The target is a type II toxin-antitoxin system RelE/ParE family toxin from Asticcacaulis.

Target sequence: MKKLVFSNAALSDMDGIWDYSAETWSSKQADIYVNTLRSACRNLLSRRRIGQSANEIKPGHFRLFVVSHTIFYRFDVENNLIIERILHQSMDVSSRL

Starting minibinder: MKEKIIGFLENAEDIIELFSPQLKSAEESGEDVEKILEGMLFALEWNKKLGESVLEAYKKENQ

Modelled complex:
């Protein structure tokens, strides 16, 4: 069975998104937004959503735009979905990926 | 090209799904409408830029 795996960097990215959203809006809204991102990741695993190639940034990688963030991901040799980063649309992707 | 169009559309759908319930209930919940609207507007501006990029890519493919 294919698995959804978050890298350590992606876990840190999600913590930062939660913190920013909680400070800006509320903890309730931060939970809703982070759950939106997690649901998008599950939909990538199930193939209900299909992102775009990000080969020009890093070979073998893909991306999905969700609200104000981009989910960067790849599939490993066992077809597990690896979420590498979840970056704000204003960030310099090439330096962080 | 289909992947880029779908990505643009799904991003727009995600924005509406995230912000619509919050805005529709904001008066009842006492949430800061101005901050919620600002967040939605920033996300919509990004979605517009995604759409412009998709249109530009389509034009290049059809030259």
């Amino acid at each position: 069975m294919k698995k959804l795996v978050f890298s350590n960097a992606a876990l840190s990215d999600m913590d930062g998104i939660w913190d920013y959203s909680a400070e800006t809006w509320s903890s309730k809204q931060a939970d809703i937004y982070v759950n939106t991102l997690r649901s998008a990741c599950r939909n990538l695993l199930s193939r209900r959503r299909i992102g775009q190639s990000a080969n020009e940034i890093k070979p073998g990688h893909f991306r999905l735009f969700v609200v104000s963030h981009t989910i960067f991901y790849r599939f490993d040799v066992e077809n597990n979905l690896i979420i590498e980063r979840i970056l704000h649309q204003s960030m310099d992707v090439s330096s962080r990926l | 090209m289909k992947e880029k169009i779908i990505g643009f559309l799904e991003n727009a759908e995600d924005i509406i799904e995230l912000f619509s319930p919050q805005l529709k209930s904001a008066e009842e919940s006492g949430e800061d409408v101005e901050k919620i609207l600002e967040g939605m507007l920033f996300a919509l501006e990004w979605n517009k830029k995604l759409g412009e990029s998709v249109l530009e890519a389509y034009k290049k493919e059809n030259q």

All structures, and all judgments of how an edit affected binding, were computed rather than measured.

## Round 1: K4I+D14Y

In the first helix of the starting binder, K4 grazed target Q52, while D14 formed a salt bridge with target R49 and lay against V66. As a result of K4I+D14Y, predicted affinity decreased, and the starting design remained the parent. I4 brushed target Q52 and R63, and Y14 contacted A40, R49 and V66. Losing the salt bridge may have outweighed the added contacts, which included new hydrogen bonds from binder N11.

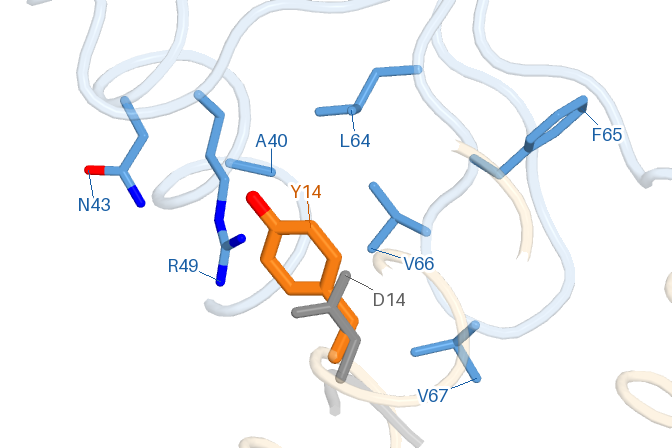
D14Y, with the old side chain in gray, the new one in orange, and target residues including A40, R49 and V66 in blue. Each close-up shows one of several predicted models, with close polar atoms joined by dashes; only those that persist from model to model count as bonds in the text.

## Round 2: P21Q

Binder P21, in the first helix, had no consistent contact with the target. Adding P21Q was predicted to make binding much tighter, and the variant became the parent. Q21 rested against target I32, while neighboring binder Q22 reached target W25 and rearranged its hydrogen bonding to Q29. Proline cannot donate a helical backbone hydrogen bond, so its removal probably helped this stretch settle against the target.

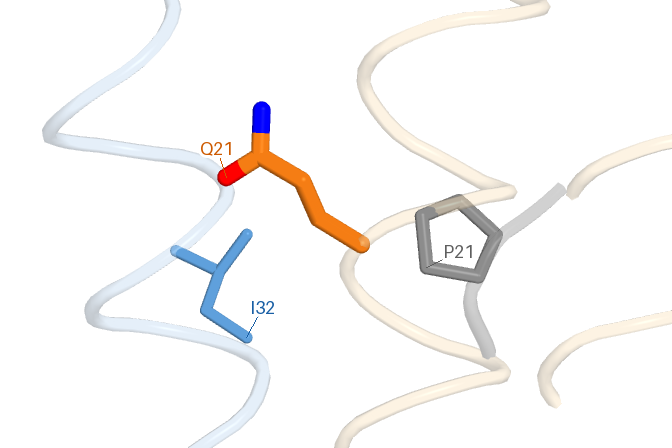
P21Q beside target I32.

## Round 3: L18F+I36L

Binder L18 sat among target I32, Y33 and V67, and I36, in the binder's second helix, leaned on target W25 and Q29. In the L18F+I36L variant, modelled recognition of the target was far poorer, so the parent stayed. Both positions kept their partners and F18 also reached W25, but binder D14, Q21 and Q22 lost packing contacts. The larger ring may have displaced them, although I36L could share the blame.

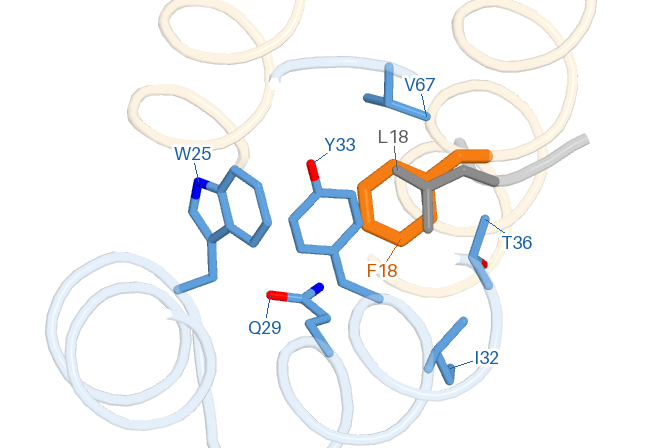
L18F among target W25, I32, Y33 and V67.

## Round 4: N11T+L18K

Binder N11, in the first helix, touched target F65 and hydrogen-bonded to the V67 backbone, while L18 covered the target's I32, Y33 and V67 patch. With N11T+L18K, computed affinity fell sharply, and both edits were dropped. The variant could not be placed reliably on the target. Putting a charge on a hydrophobic patch was a plausible cause, as was shortening the hydrogen-bonding side chain at position 11.

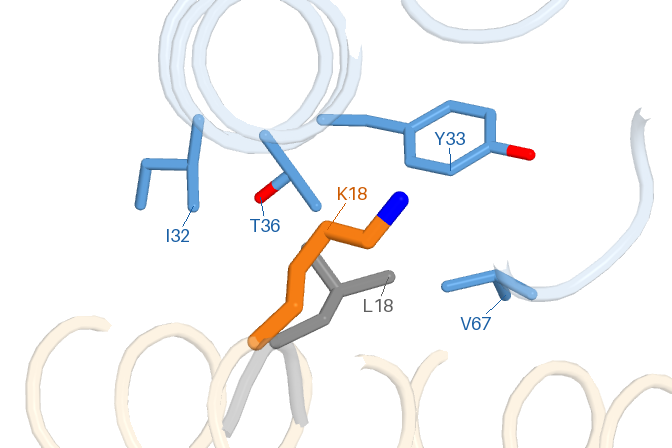
L18K overlaid on the parent's pose, with target I32, Y33, T36 and V67.

## Round 5: Q22T+I36T

Binder Q22 contacted target W25, Q29 and I32 and hydrogen-bonded with Q29; binder I36 also met W25 and Q29. Adding Q22T+I36T was expected to weaken binding, and the parent was kept. T22 still touched Q29 and I32, and T36 hydrogen-bonded to Q29, but neither reached W25. Binder F19 lost that contact too, suggesting that the small, polar threonines left the tryptophan poorly covered.

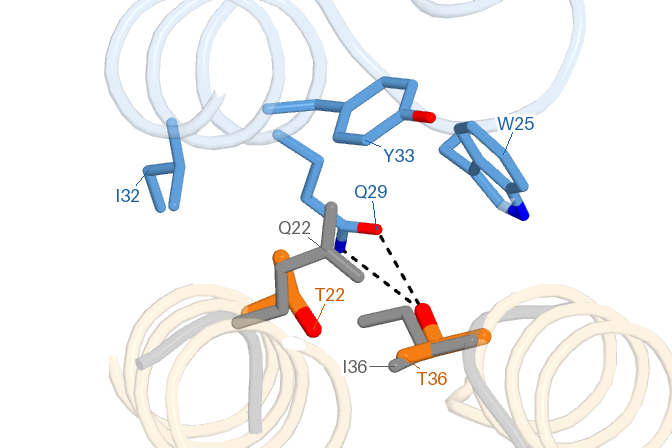
Q22T+I36T with target W25, Q29, I32 and Y33.

## Round 6: L18F+E31P

Binder L18 occupied the hydrophobic patch, and E31, in the binder's loop, hydrogen-bonded to target S26 and Q29. In the L18F+E31P variant, predicted recognition was much poorer, and the pair was discarded. F18 kept the leucine's partners, but P31 made no lasting contact, and binder D14 and F19 lost their packing against target V66 and W25, respectively. The missing loop hydrogen bonds probably mattered. Phenylalanine was again suspect, though it had not been tested alone.

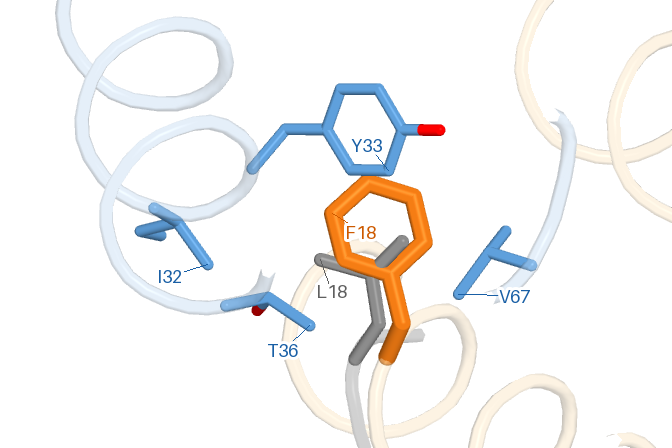
L18F beside target I32, Y33, T36 and V67.

## Round 7: S25N+F42K

Binder S25, in the first helix, skimmed target K28, Q29 and I32, while F42, in the second, lay against target H88 and Q89. As a result of S25N+F42K, predicted affinity increased, and both edits entered the parent. N25 packed against K28 and I32 and hydrogen-bonded to Q29, whereas K42 had no regular partner. Either the asparagine's longer reach or a more solvent-friendly residue at position 42 could have helped.

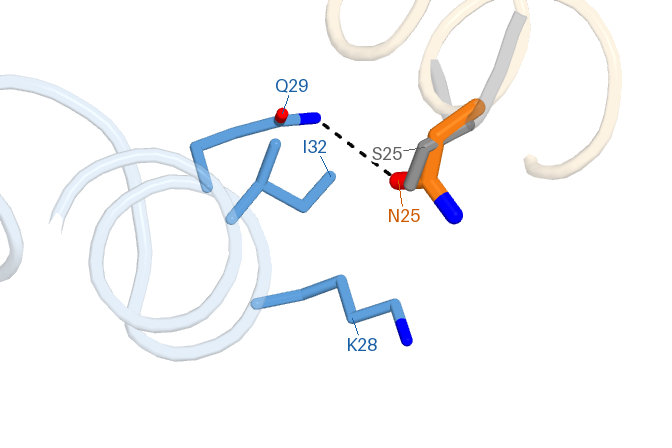
S25N with target K28, Q29 and I32.

## Round 8: K4V+W46L

Binder K4 lightly touched target Q52, and W46, in the second helix, spanned target F65, V67, S68, H69 and Q89. Adding K4V+W46L made modelled binding far weaker, leaving the parent unchanged. V4 remained marginal, L46 retained only S68 and Q89, and binder F19 and I36 came away from target W25. Leucine was probably too small to replace the broad indole ring.

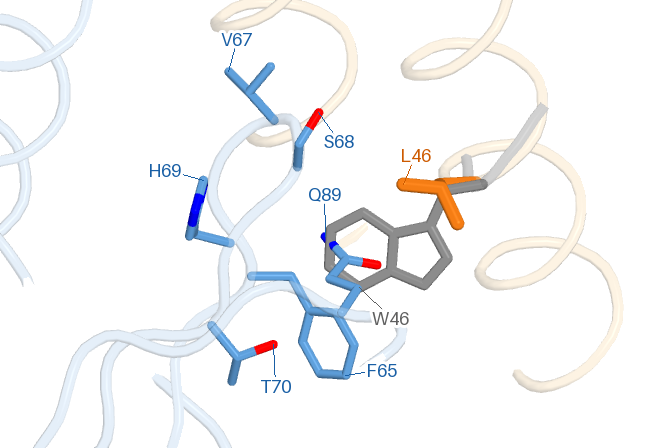
W46L with target F65, V67, S68, H69 and Q89.

## Round 9: K4H+I36D

Binder K4 was only just in reach of target Q52, while I36 rested on target W25 and Q29. In the K4H+I36D variant, computed recognition was far poorer, and neither edit was kept. H4 hydrogen-bonded to Q52 and D36 to Q29, but binder positions 19, 22 and 36 all lost W25, and N25 lost its hydrogen bond to Q29. A carboxylate likely disrupted the nonpolar cluster around the tryptophan.

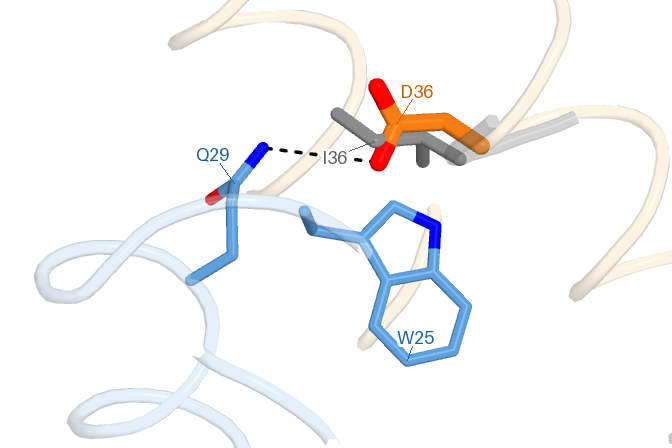
I36D beside target W25 and Q29.

## Round 10: F19K+Q21A

In the binder's first helix, F19 contacted target W25 and Q21 contacted target I32. With F19K+Q21A, predicted affinity dropped steeply, so the parent stood. Both new residues merely grazed those partners, binder Q22 and I36 lost W25, and binder K4 came close to the like-charged target R63. Reduced packing along the target helix seemed the likeliest cause, though the edits' shares could not be separated.

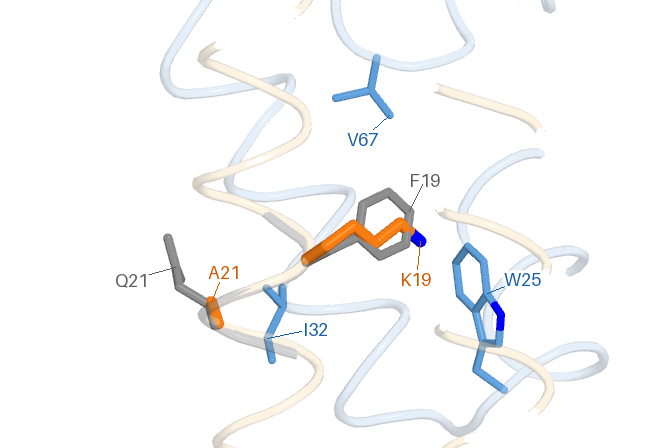
F19K+Q21A with target W25, I32 and V67.

## Round 11: L50A

Binder L50, in the second helix, lay against target F65. Adding L50A was predicted to make binding much weaker, and leucine was retained. A50 made no sustained contact, and binder N11 also lost its packing against F65. This single edit suggested that the target's aromatic ring needed a sizeable hydrophobic partner here.

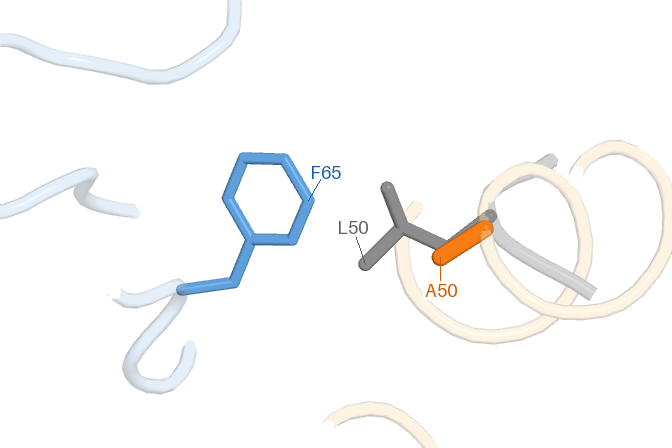
L50A beside target F65.

## Round 12: L18E

Binder L18 nestled against target I32, Y33 and V67. In the L18E variant, modelled recognition was far poorer, and the edit was rejected. No dependable bound arrangement emerged, so new contacts could not be assigned. Together with the lysine variant, this pointed to the cost of burying either charge on a nonpolar surface.

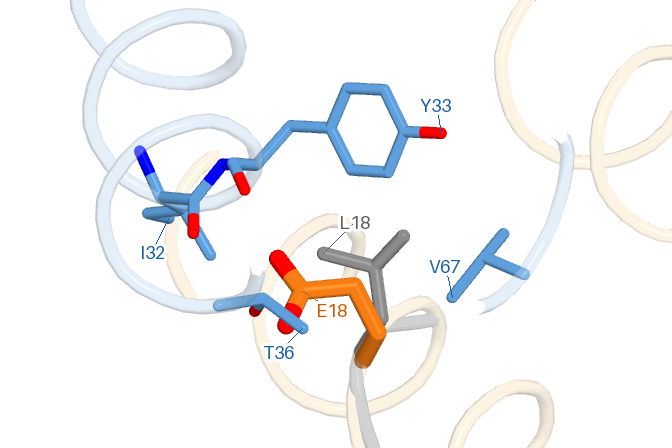
L18E overlaid on the parent's pose, with target I32, Y33, T36 and V67.

## Round 13: I15L+I36R

Binder I15, in the first helix, touched target V67, and binder I36 touched target W25 and Q29. As a result of I15L+I36R, computed affinity decreased greatly, and the parent carried on. The variant's placement was too uncertain for contacts to explain the loss. A long, charged arginine may have fitted poorly beside W25, but the change of shape at position 15 could also have contributed.

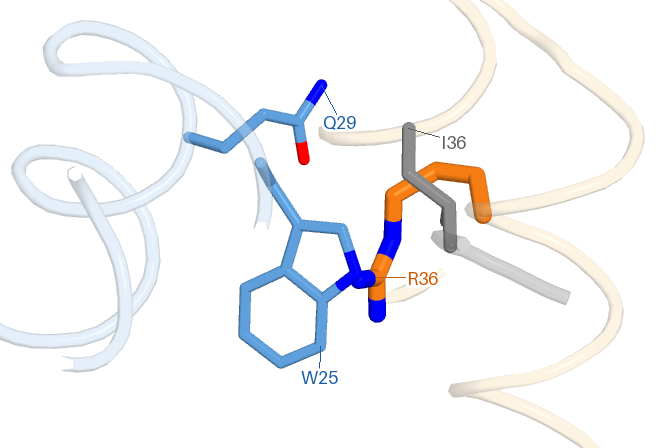
I36R with target W25 and Q29.

## Round 14: E10D+N25S

Binder E10, in the first helix, formed a salt bridge with target R49, while N25 engaged target K28, Q29 and I32. Adding E10D+N25S was expected to leave binding about the same, and the parent was retained. D10 preserved the salt bridge, and S25 returned to glancing contacts. Unless the edits offset each other, either acid served at position 10, and N25 mattered less than its contacts in round 7 implied.

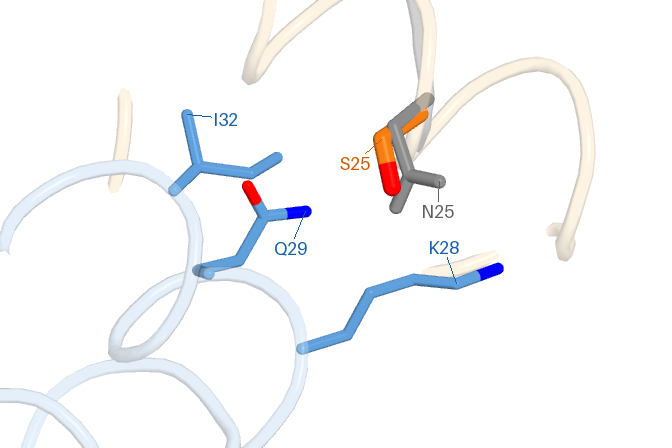
N25S with target K28, Q29 and I32.

## Round 15: L18V+Q22M

Binder L18 contacted target I32, Y33 and V67, and binder Q22 met target W25, Q29 and I32. In the L18V+Q22M variant, predicted recognition was better, making it the new parent. V18 kept the leucine's partners and added target T36. M22 preserved the packing and its own backbone hydrogen bond to Q29, giving up the bond to that residue's backbone, while binder N25 gained packing against Q29. A compact valine and a flexible, nonpolar methionine may together have fitted the target helix more closely.

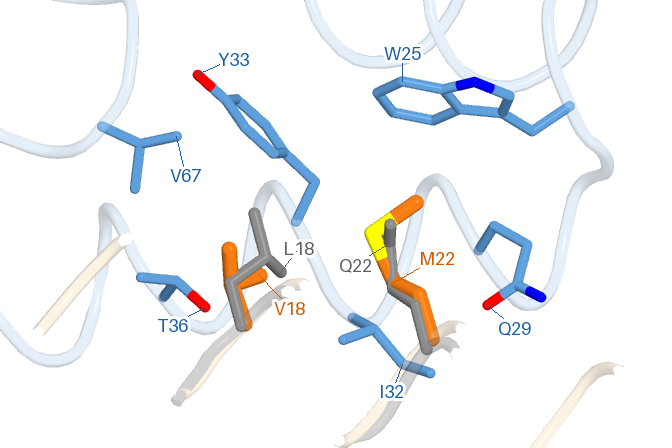
L18V+Q22M among target W25, Q29, I32, Y33, T36 and V67.

## Round 16: K4L+G39K

Binder K4 brushed target Q52, and G39, in the second helix, scarcely reached target W25. With K4L+G39K, predicted affinity fell substantially, and neither edit was carried forward. L4 packed against Q52 and K39 against W25, while binder F19 shifted from W25 to target V67, which binder A43 and W46 now also touched. Despite the added contacts, lysine may have crowded out a better partner for the tryptophan.

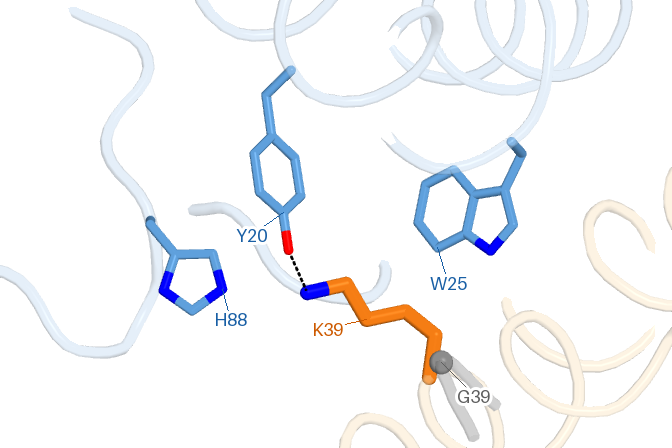
G39K with target Y20, W25 and H88.

## The final design and the target's preferences

The best design came from round 15. It carried L18V+P21Q+Q22M+S25N+F42K and was predicted to bind far better than the start, with a confidently modelled interface.

Final sequence: MKEKIIGFLENAEDIIEVFSQMLKNAEESGEDVEKILEGMLKALEWNKKLGESVLEAYKKENQ

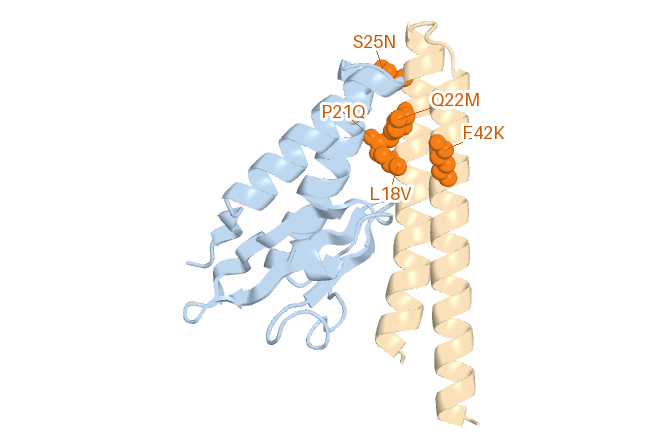
The final complex, with the target in pale blue, the binder in pale orange, and side chains that differ from the start as orange spheres.

Along the target helix, the predictions favored nonpolar cover for W25 from binder F19, M22 and I36, and a modest aliphatic residue at binder position 18 against I32, Y33 and nearby V67. They preferred glutamine to proline at binder position 21. The loop's E31 supplied hydrogen bonds to target S26 and Q29.

Around target F65 and V67, the favored designs kept hydrophobic binder residues I15, W46 and L50, along with the hydrogen bond from N11. Acids at binder positions 10 and 14 paired with target R49.

The clearest changes to avoid were glutamate at binder position 18, proline at 21 and truncation of L50, each isolated by a single edit. Paired edits also argued against lysine or phenylalanine at 18, any tested replacement of I36, a smaller residue at 46, and lysine at 19 or 39. Contacts gained elsewhere never rescued predicted binding once the packing around target W25 had loosened.